Side chains at the interface of a minibinder and an oxygenase subunit

The target was the small oxygenase component of salicylate 5-hydroxylase.

Target sequence: MKADNYLKLTQFYQNYAAMVDQENWDAWLDMFSEDCLYKVQARENYERNLPMAALSLTSKGMLKDRIYGITETIFHDPYHQLHLVSSPLILSESDDGIIESQANYTVFRTKNNGIAEVYNVGRYLDHLRLTEQGIQIKSRLCIFDNEMILNSLIYPI

Starting minibinder: SELDRIYAEAQQSDRDFFGAMDSARARYQTGELTPEQYKQAARVALNRFQAEMADLLRQHAEALR

The predicted pose of the binder on its target:
């Protein structure tokens, strides 16, 4: 049971990374449930159970609004983005088909005429719904380690 | 306290962003805004939100010291 879900989750994490890096926002949005939660939070705030988060979107409609704003600021940003995402660690599986899963991530950005730089490092803590149509994100918490200034957090992690 | 103020301002920044997006979408759907005006409203709302949250996160980190 766990091994079969492990392979499905592995593909899902790689597909997510690819959709974000390709800026395929329609496909990215389809990966979320309608009542999803997407949150980006500094590790210290998460570990101290503090409410402060860099981003907290509590529905697919809010994700759509965020993406619309981003795509309408299409000033040729000169960098490329690449996610490296680890194999998932499955933490639990509920009777109602919710999988609690964790994966580490590193996001690189490379500017024209520049070197690749680490933009963000952390882990996803996910609640995923396994459906016949595939896997959907019910909630994703991106817990990041670096003390990044948020005015550079334009694209989803 | 300082932290309570920061949290209240972060919550207000969230409400302001999504309120601005809801308003812009409604005005576009009714024909009040052109597509370009809708795009501009979304861009303004996003830029303001990002600037506000970056500043609040900076203040929050300092307040925890």
């Amino acid at each position: 049971m766990k091994a079969d879900n492990y392979l499905k989750l592995t593909q899902f994490y790689q597909n997510y990374a690819a959709m974000v890096d390709q800026e395929n926002w329609d496909a990215w949005l389809d990966m979320f449930s309608e009542d999803c939660l997407y949150k980006v939070q500094a590790r210290e705030n998460y570990e101290r159970n503090l409410p402060m988060a860099a981003l907290s979107l509590t529905s697919k409609g809010m994700l759509k609004d965020r993406i619309y704003g981003i795509t309408e600021t299409i000033f040729h940003d000169p960098y490329h983005q690449l996610h490296l995402v680890s194999s998932p660690l499955i933490l639990s599986e509920s009777d109602d088909g919710i999988i609690e899963s964790q994966a580490n991530y590193t996001v690189f950005r490379t500017k024209n005429n520049g070197i690749a730089e680490v933009y963000n490092v952390g882990r996803y803590l996910d609640h995923l719904r396994l459906t016949e149509q595939g896997i959907q994100i019910k909630s994703r918490l991106c817990i990041f380690d670096n003390e990044m200034i948020l005015n550079s957090l334009i694209y989803p992690i | 306290s300082e932290l309570d103020r920061i949290y209240a301002e972060a919550q207000q920044s969230d409400r302001d962003f999504f309120g601005a997006m809801d308003s812009a979408r409604a005005r576009y759907q009714t024909g009040e805004l052109t597509p370009e005006q809708y795009k501009q409203a979304a861009r303004v709302a996003l830029n303001r939100f990002q600037a506000e949250m970056a500043d609040l996160l900076r203040q929050h980190a300092e307040a925890l010291r």

Every structure and outcome described here was computed, and none was measured in a laboratory.

The first variant combined F18L in helix 1 of the binder with L46S in helix 2. The starting design, our incumbent, had no reliable placement on the target, so its contacts were unknown. In the presence of these mutations, predicted binding appeared unaffected. The smaller side chains left the placement unresolved, and neither was kept.

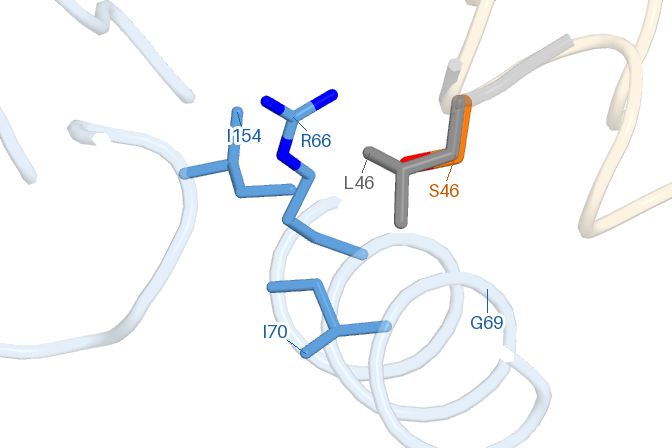
L46S near target Arg66, Gly69, Ile70 and Ile154, with the old side chain gray, the new one orange and target residues blue. Dashes in these pictures mark polar contacts in a single prediction; the text counts only contacts that most of the models share.

A54Q and L57N put polar amides at two nonpolar positions in helix 2. This variant was predicted to bind worse. Losing a hydrophobic leucine may have mattered, but there were no trustworthy contacts to confirm it.

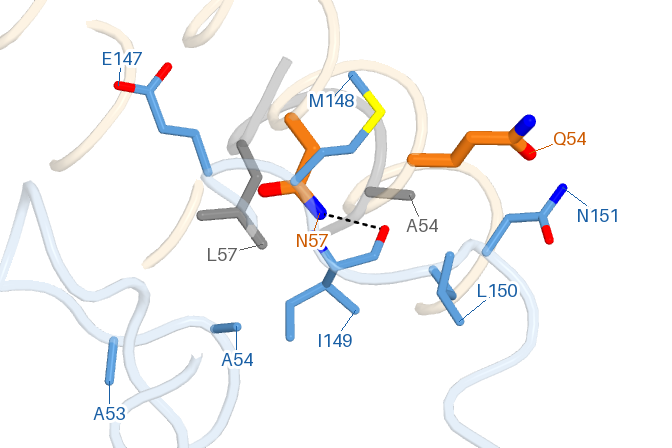
L57N and A54Q near target Ala53, Ala54 and the stretch from Glu147 to Asn151.

A10S added a hydroxyl to helix 1, and H60R a long, charged side chain to helix 2. With both, the modelled binder gripped the target less well. Its position remained uncertain, leaving the loss unexplained.

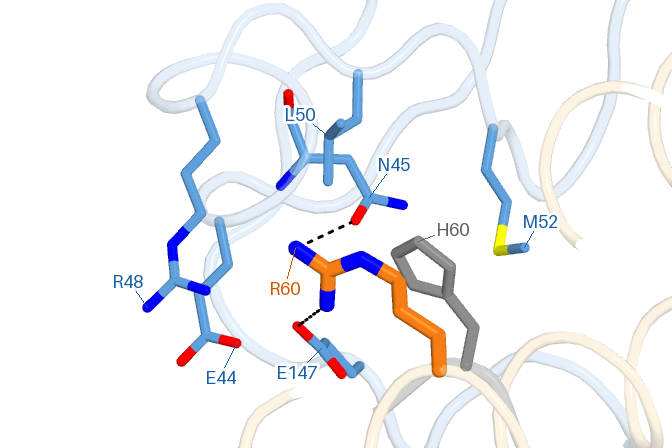
H60R near target Glu44, Arg48, Leu50 and Met52.

Y7R and A10L in helix 1 came together with L46F in helix 2. Modelling suggested that the binder lost affinity. No dependable arrangement emerged, and the effect of the new charge could not be separated from that of the added bulk.

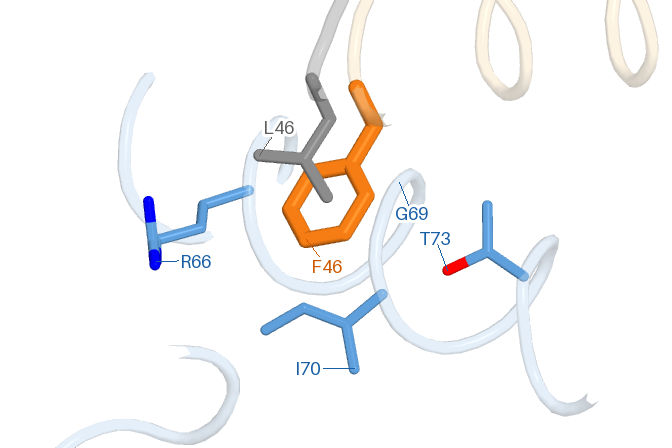
L46F near target Arg66, Gly69, Ile70 and Thr73.

R25M removed a positive charge from helix 1 while preserving a long side chain. In its presence, predicted binding appeared diminished. A lost electrostatic attraction was plausible, although neither design was placed well enough to show one.

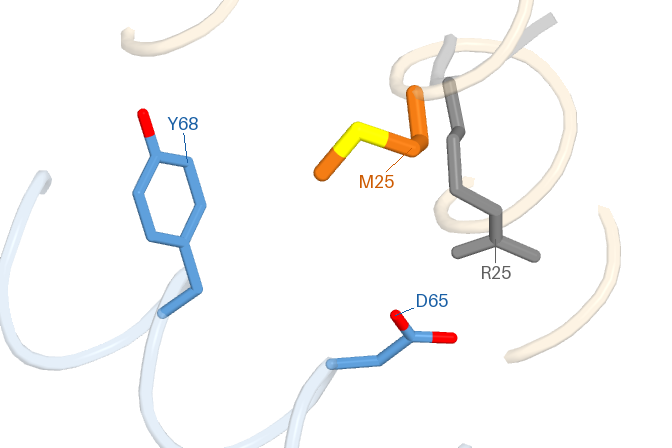
R25M near target Asp65 and Tyr68.

Y7I took an aromatic ring out of helix 1, while Q50W put an indole into helix 2. This variant was expected to bind about as well as the incumbent. It still lacked a convincing position on the target and was set aside.

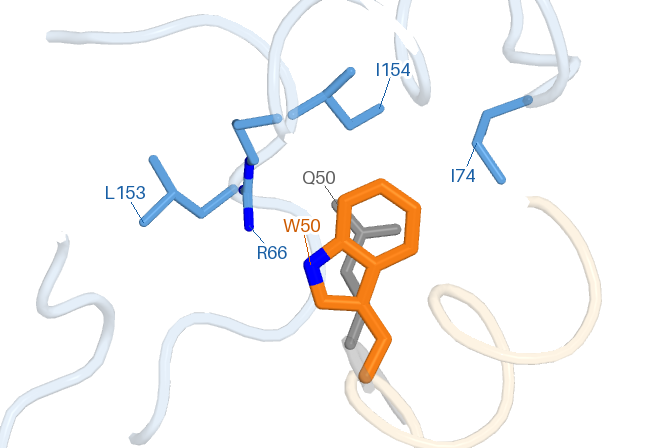
Q50W near target Arg66, Ile74, Leu153 and Ile154.

I6F, L57I and H60L introduced hydrophobic side chains near the beginning of helix 1 and the end of helix 2. With them, the computed grip was weaker. Isoleucine generally suits a helix less well than leucine, but no reliable contacts pointed to a cause.

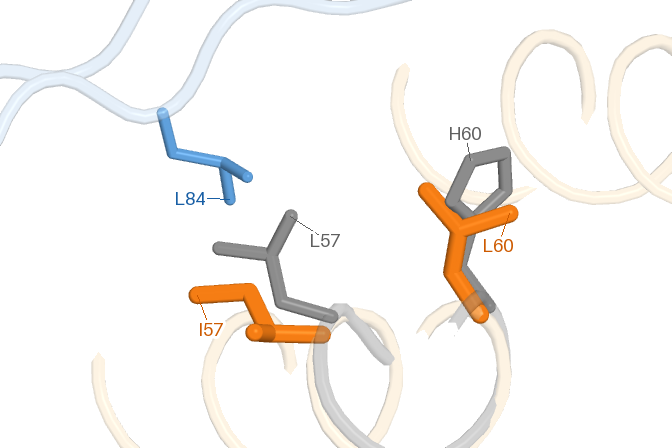
L57I and H60L near target Leu84, with the old binder laid onto the new pose.

L46F was then tried alone, replacing an aliphatic side chain of unknown contacts with a ring. Modelling suggested that affinity stayed about the same, so the starting design remained the incumbent. The variant could now be placed, however, with binder Phe46 against Arg66, Gly69 and Ile70 of a target helix. Glycine has no side chain and probably left room for the ring.

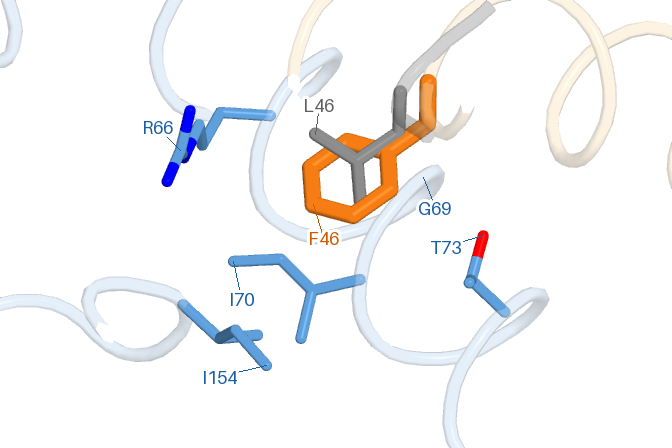
L46F near target Arg66, Gly69, Ile70, Thr73 and Ile154.

P35L, L46F and A54Q changed three positions along helix 2 of the starting design. In their presence, predicted binding appeared enhanced, and this variant became the incumbent. Binder Phe46 lay against target Arg66, Gly69, Ile70 and Thr73, while Gln54 met target Asn151 and Leu35 grazed target Tyr68. Since L46F alone had not improved the ranking, at least one companion apparently contributed, perhaps by adding contact or altering the start of the helix.

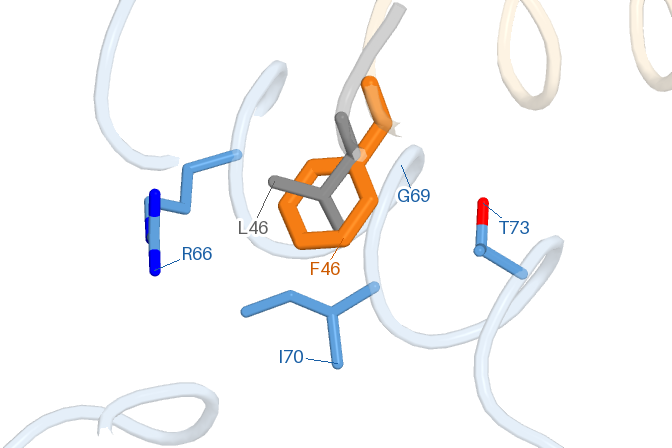
L46F beside target Arg66, Gly69, Ile70 and Thr73.

Next came F18Y, K39Y and F46D. Binder Phe18 had rested on target Leu57, Met62 and Asp65, Lys39 on target Glu72, and Phe46 on the patch around target Gly69. This variant was predicted to bind far worse and lost its defined placement. Putting a carboxylate where a ring had been packed was a likely cost, though the other mutations could have added to it.

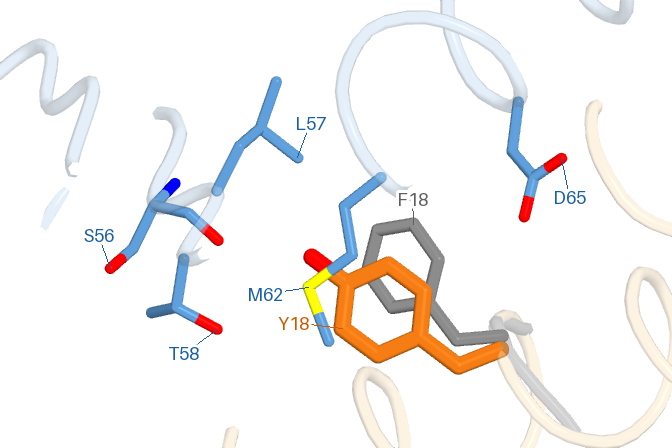
F18Y near target Leu57, Met62 and Asp65, with the variant laid onto the earlier design's pose.

Y38R replaced a helix 2 tyrosine that leaned on target Tyr68. With this single mutation, the modelled binder gripped the target far better, and it became the incumbent. Binder Arg38 met the same partner, so the contacts alone did not explain the size of the gain. An attraction between its positive charge and the aromatic ring was one possibility, and a better match to the acidic residues of that target helix was another.

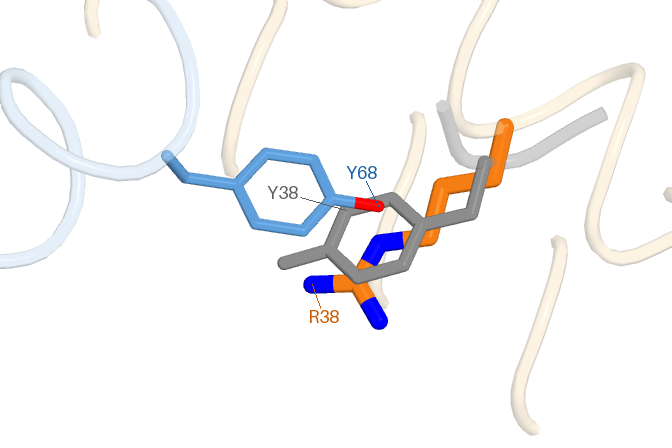
Y38R beside target Tyr68.

Q50K changed a helix 2 glutamine that formed hydrogen bonds with target Arg66 and the backbone of target Leu153. Modelling suggested that the binder lost affinity. Its Lys50 found no lasting partner on the target. An amide can both donate and accept hydrogen bonds, whereas lysine only donates them and was probably also repelled by the arginine.

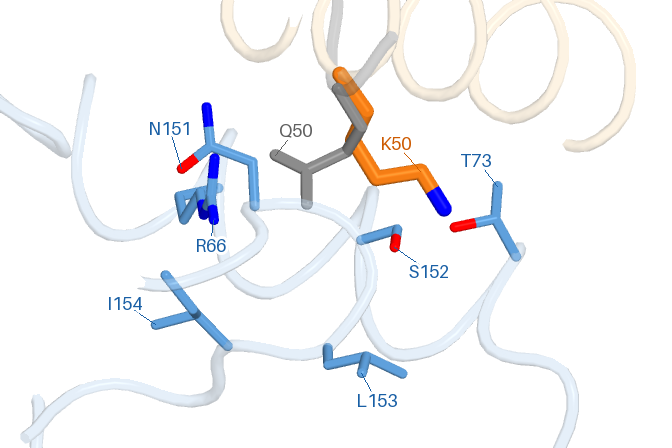
Q50K near target Arg66, Thr73 and Leu153.

F18L, R43P and A61G followed. Binder Phe18 had covered target Leu57, Met62 and Asp65, Arg43 had lain along target Glu72 and Thr73, and Ala61 had brushed target Met148. In the presence of these mutations, predicted binding appeared greatly diminished, and the placement became unreliable. Proline and glycine may have destabilized helix 2 while leucine offered less surface than the ring, but their shares could not be separated.

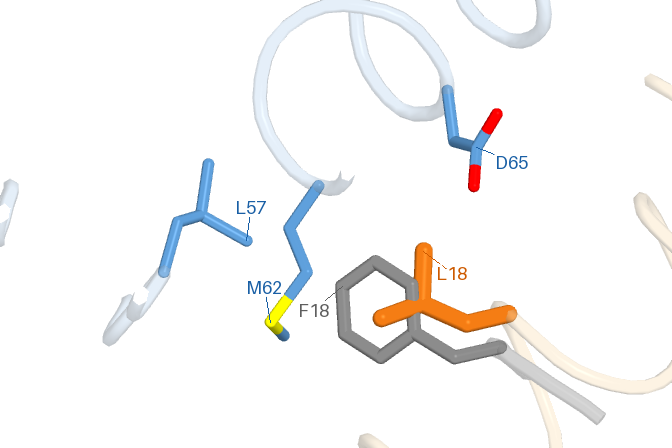
F18L near target Leu57, Met62 and Asp65.

A42F, R43K and F46N altered the middle of helix 2. The old residues had touched, respectively, target Tyr68, target Glu72 and Thr73, and the surface around target Gly69. This variant was expected to bind far worse and could not be positioned with confidence. Crowding at binder position 42 and loss of the ring at 46 were both plausible causes.

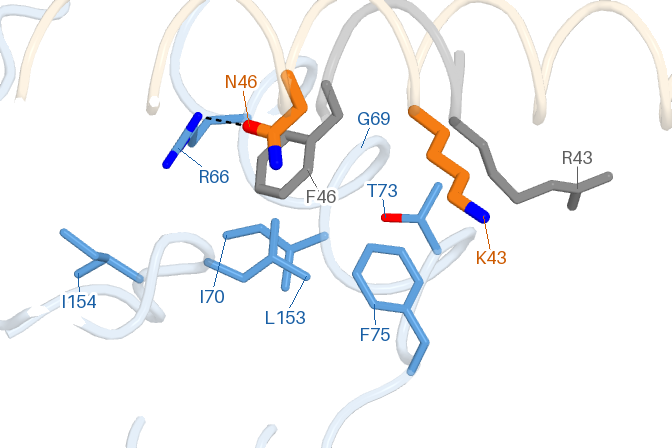
F46N and R43K near target Arg66, Gly69, Ile70 and Thr73.

Q54T shortened a helix 2 side chain that by now only skimmed target Leu150. With it, the computed grip was about the same, and the incumbent stayed. Binder Thr54 lightly touched target Leu150 and Asn151, suggesting a peripheral position.

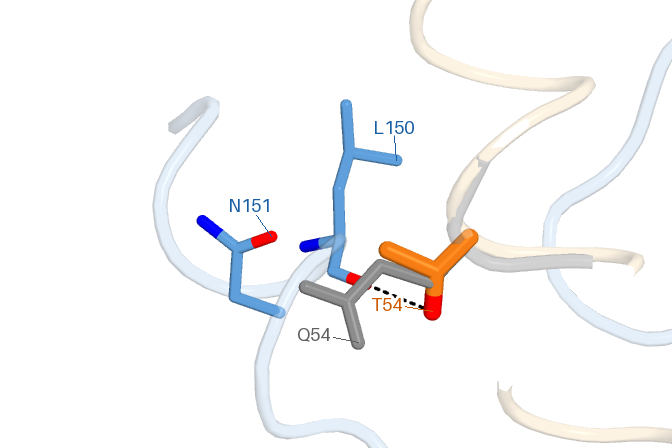
Q54T near target Leu150 and Asn151.

Y7F, R38P and L64A came together. Binder Tyr7 had sat against target Pro51 and Met52, Arg38 against target Tyr68, and Leu64 against target Leu50. Modelling suggested a large loss of affinity. Binder Phe7 kept the same partners, but Pro38 hardly reached target Tyr68. A backbone hydrogen bond from binder Ala64 to target Arg48 and new packing of binder Leu3 against target Leu50 did not compensate. Given the earlier effect of Y38R, trading that arginine for a helix-breaking proline was the leading suspect, though it was not tested alone.

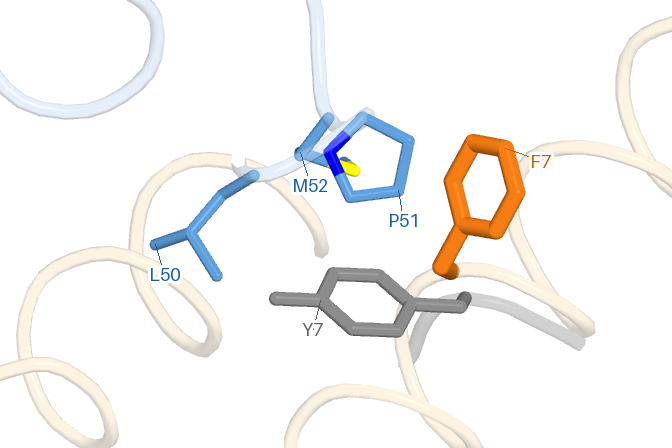
Y7F near target Leu50, Pro51 and Met52.

Y7W enlarged the helix 1 ring lying on target Pro51 and Met52, while F49H changed a helix 2 ring that grazed target Arg66. In their presence, predicted binding appeared enhanced, and both were carried into a new incumbent. Each position kept its partners, and binder Ile6, Phe17 and Leu64 gained contacts with target Met52, Arg66 and Glu44, respectively. The broader indole may have seated the binder better on the target loop, but neither mutation could be credited separately.

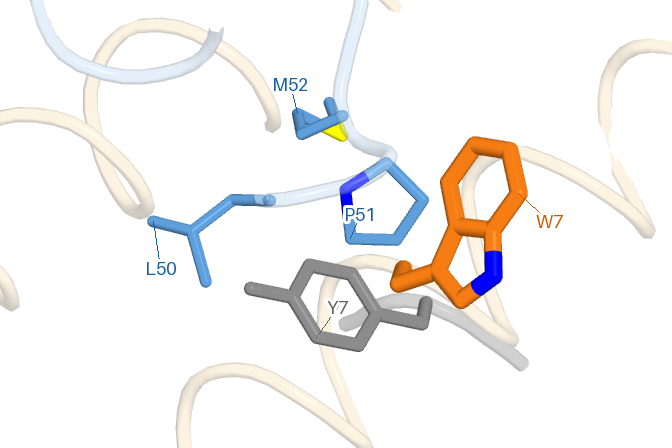
Y7W near target Leu50, Pro51 and Met52.

Q54A restored the original alanine where glutamine now made only glancing contact with target Ser152. This variant was predicted to bind about the same and was not kept. Binder Ala54 had no persistent target contact, which agreed with Q54T in suggesting that this side chain mattered little in these designs.

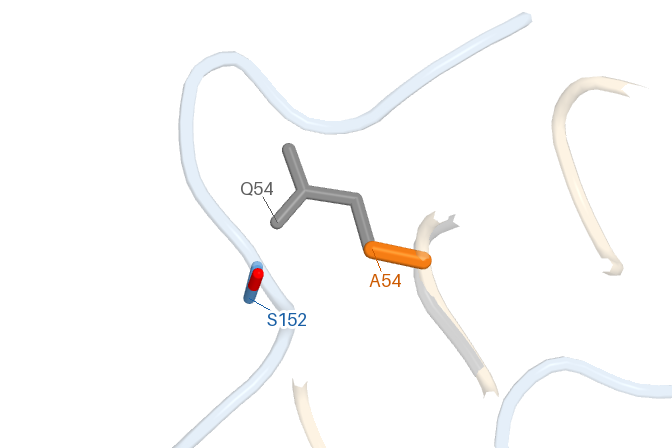
Q54A near target Ser152.

D22Q neutralized a helix 1 aspartate that had no steady partner on the target. With it, the modelled grip was essentially unchanged, and the incumbent stayed. Binder Gln22 just reached target Asp65, while binder Ile6 lost its contact with target Met52. These changes may have been minor or may have offset each other.

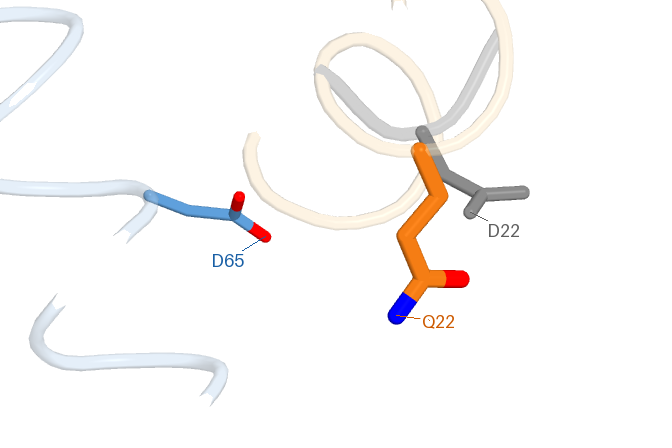
D22Q near target Asp65.

The best design overall carried Y7W, P35L, Y38R, L46F, F49H and A54Q. It was predicted to bind far better than the start and had a confidently modelled interface.

Final sequence: SELDRIWAEAQQSDRDFFGAMDSARARYQTGELTLEQRKQAARVAFNRHQAEMQDLLRQHAEALR

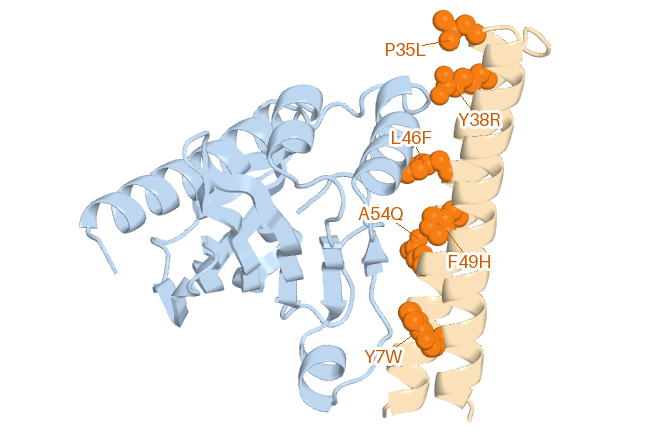
The whole final complex, with the target pale blue, the binder pale orange and side chains that differ from the start as orange spheres.

Taken together, the predictions favored a binder that covered the target helix around Arg66, Tyr68 and Gly69. Single mutations gave the clearest support to arginine at binder position 38, against target Tyr68, and to glutamine at 50, hydrogen bonded to target Arg66 and the Leu153 backbone. Phenylalanine at 46 gave a defined placement over target Gly69 and Ile70, although it did not raise predicted affinity alone. Arginine was preferred to methionine at 25 and formed a salt bridge with target Asp65 in the final model.

With less direct evidence, the predictions also favored aromatic rings on helix 1, with binder Phe18 against target Leu57 and Met62, and binder Trp7 against target Pro51 and Met52. Binder Ile6, Ala10, Leu57 and His60 completed a largely nonpolar surface around target Met52, while binder positions 22 and 54 tolerated the single mutations tried. The predictions argued against lysine at 50, and most strongly against combinations that put proline within helix 2 or a small polar or acidic side chain at 46.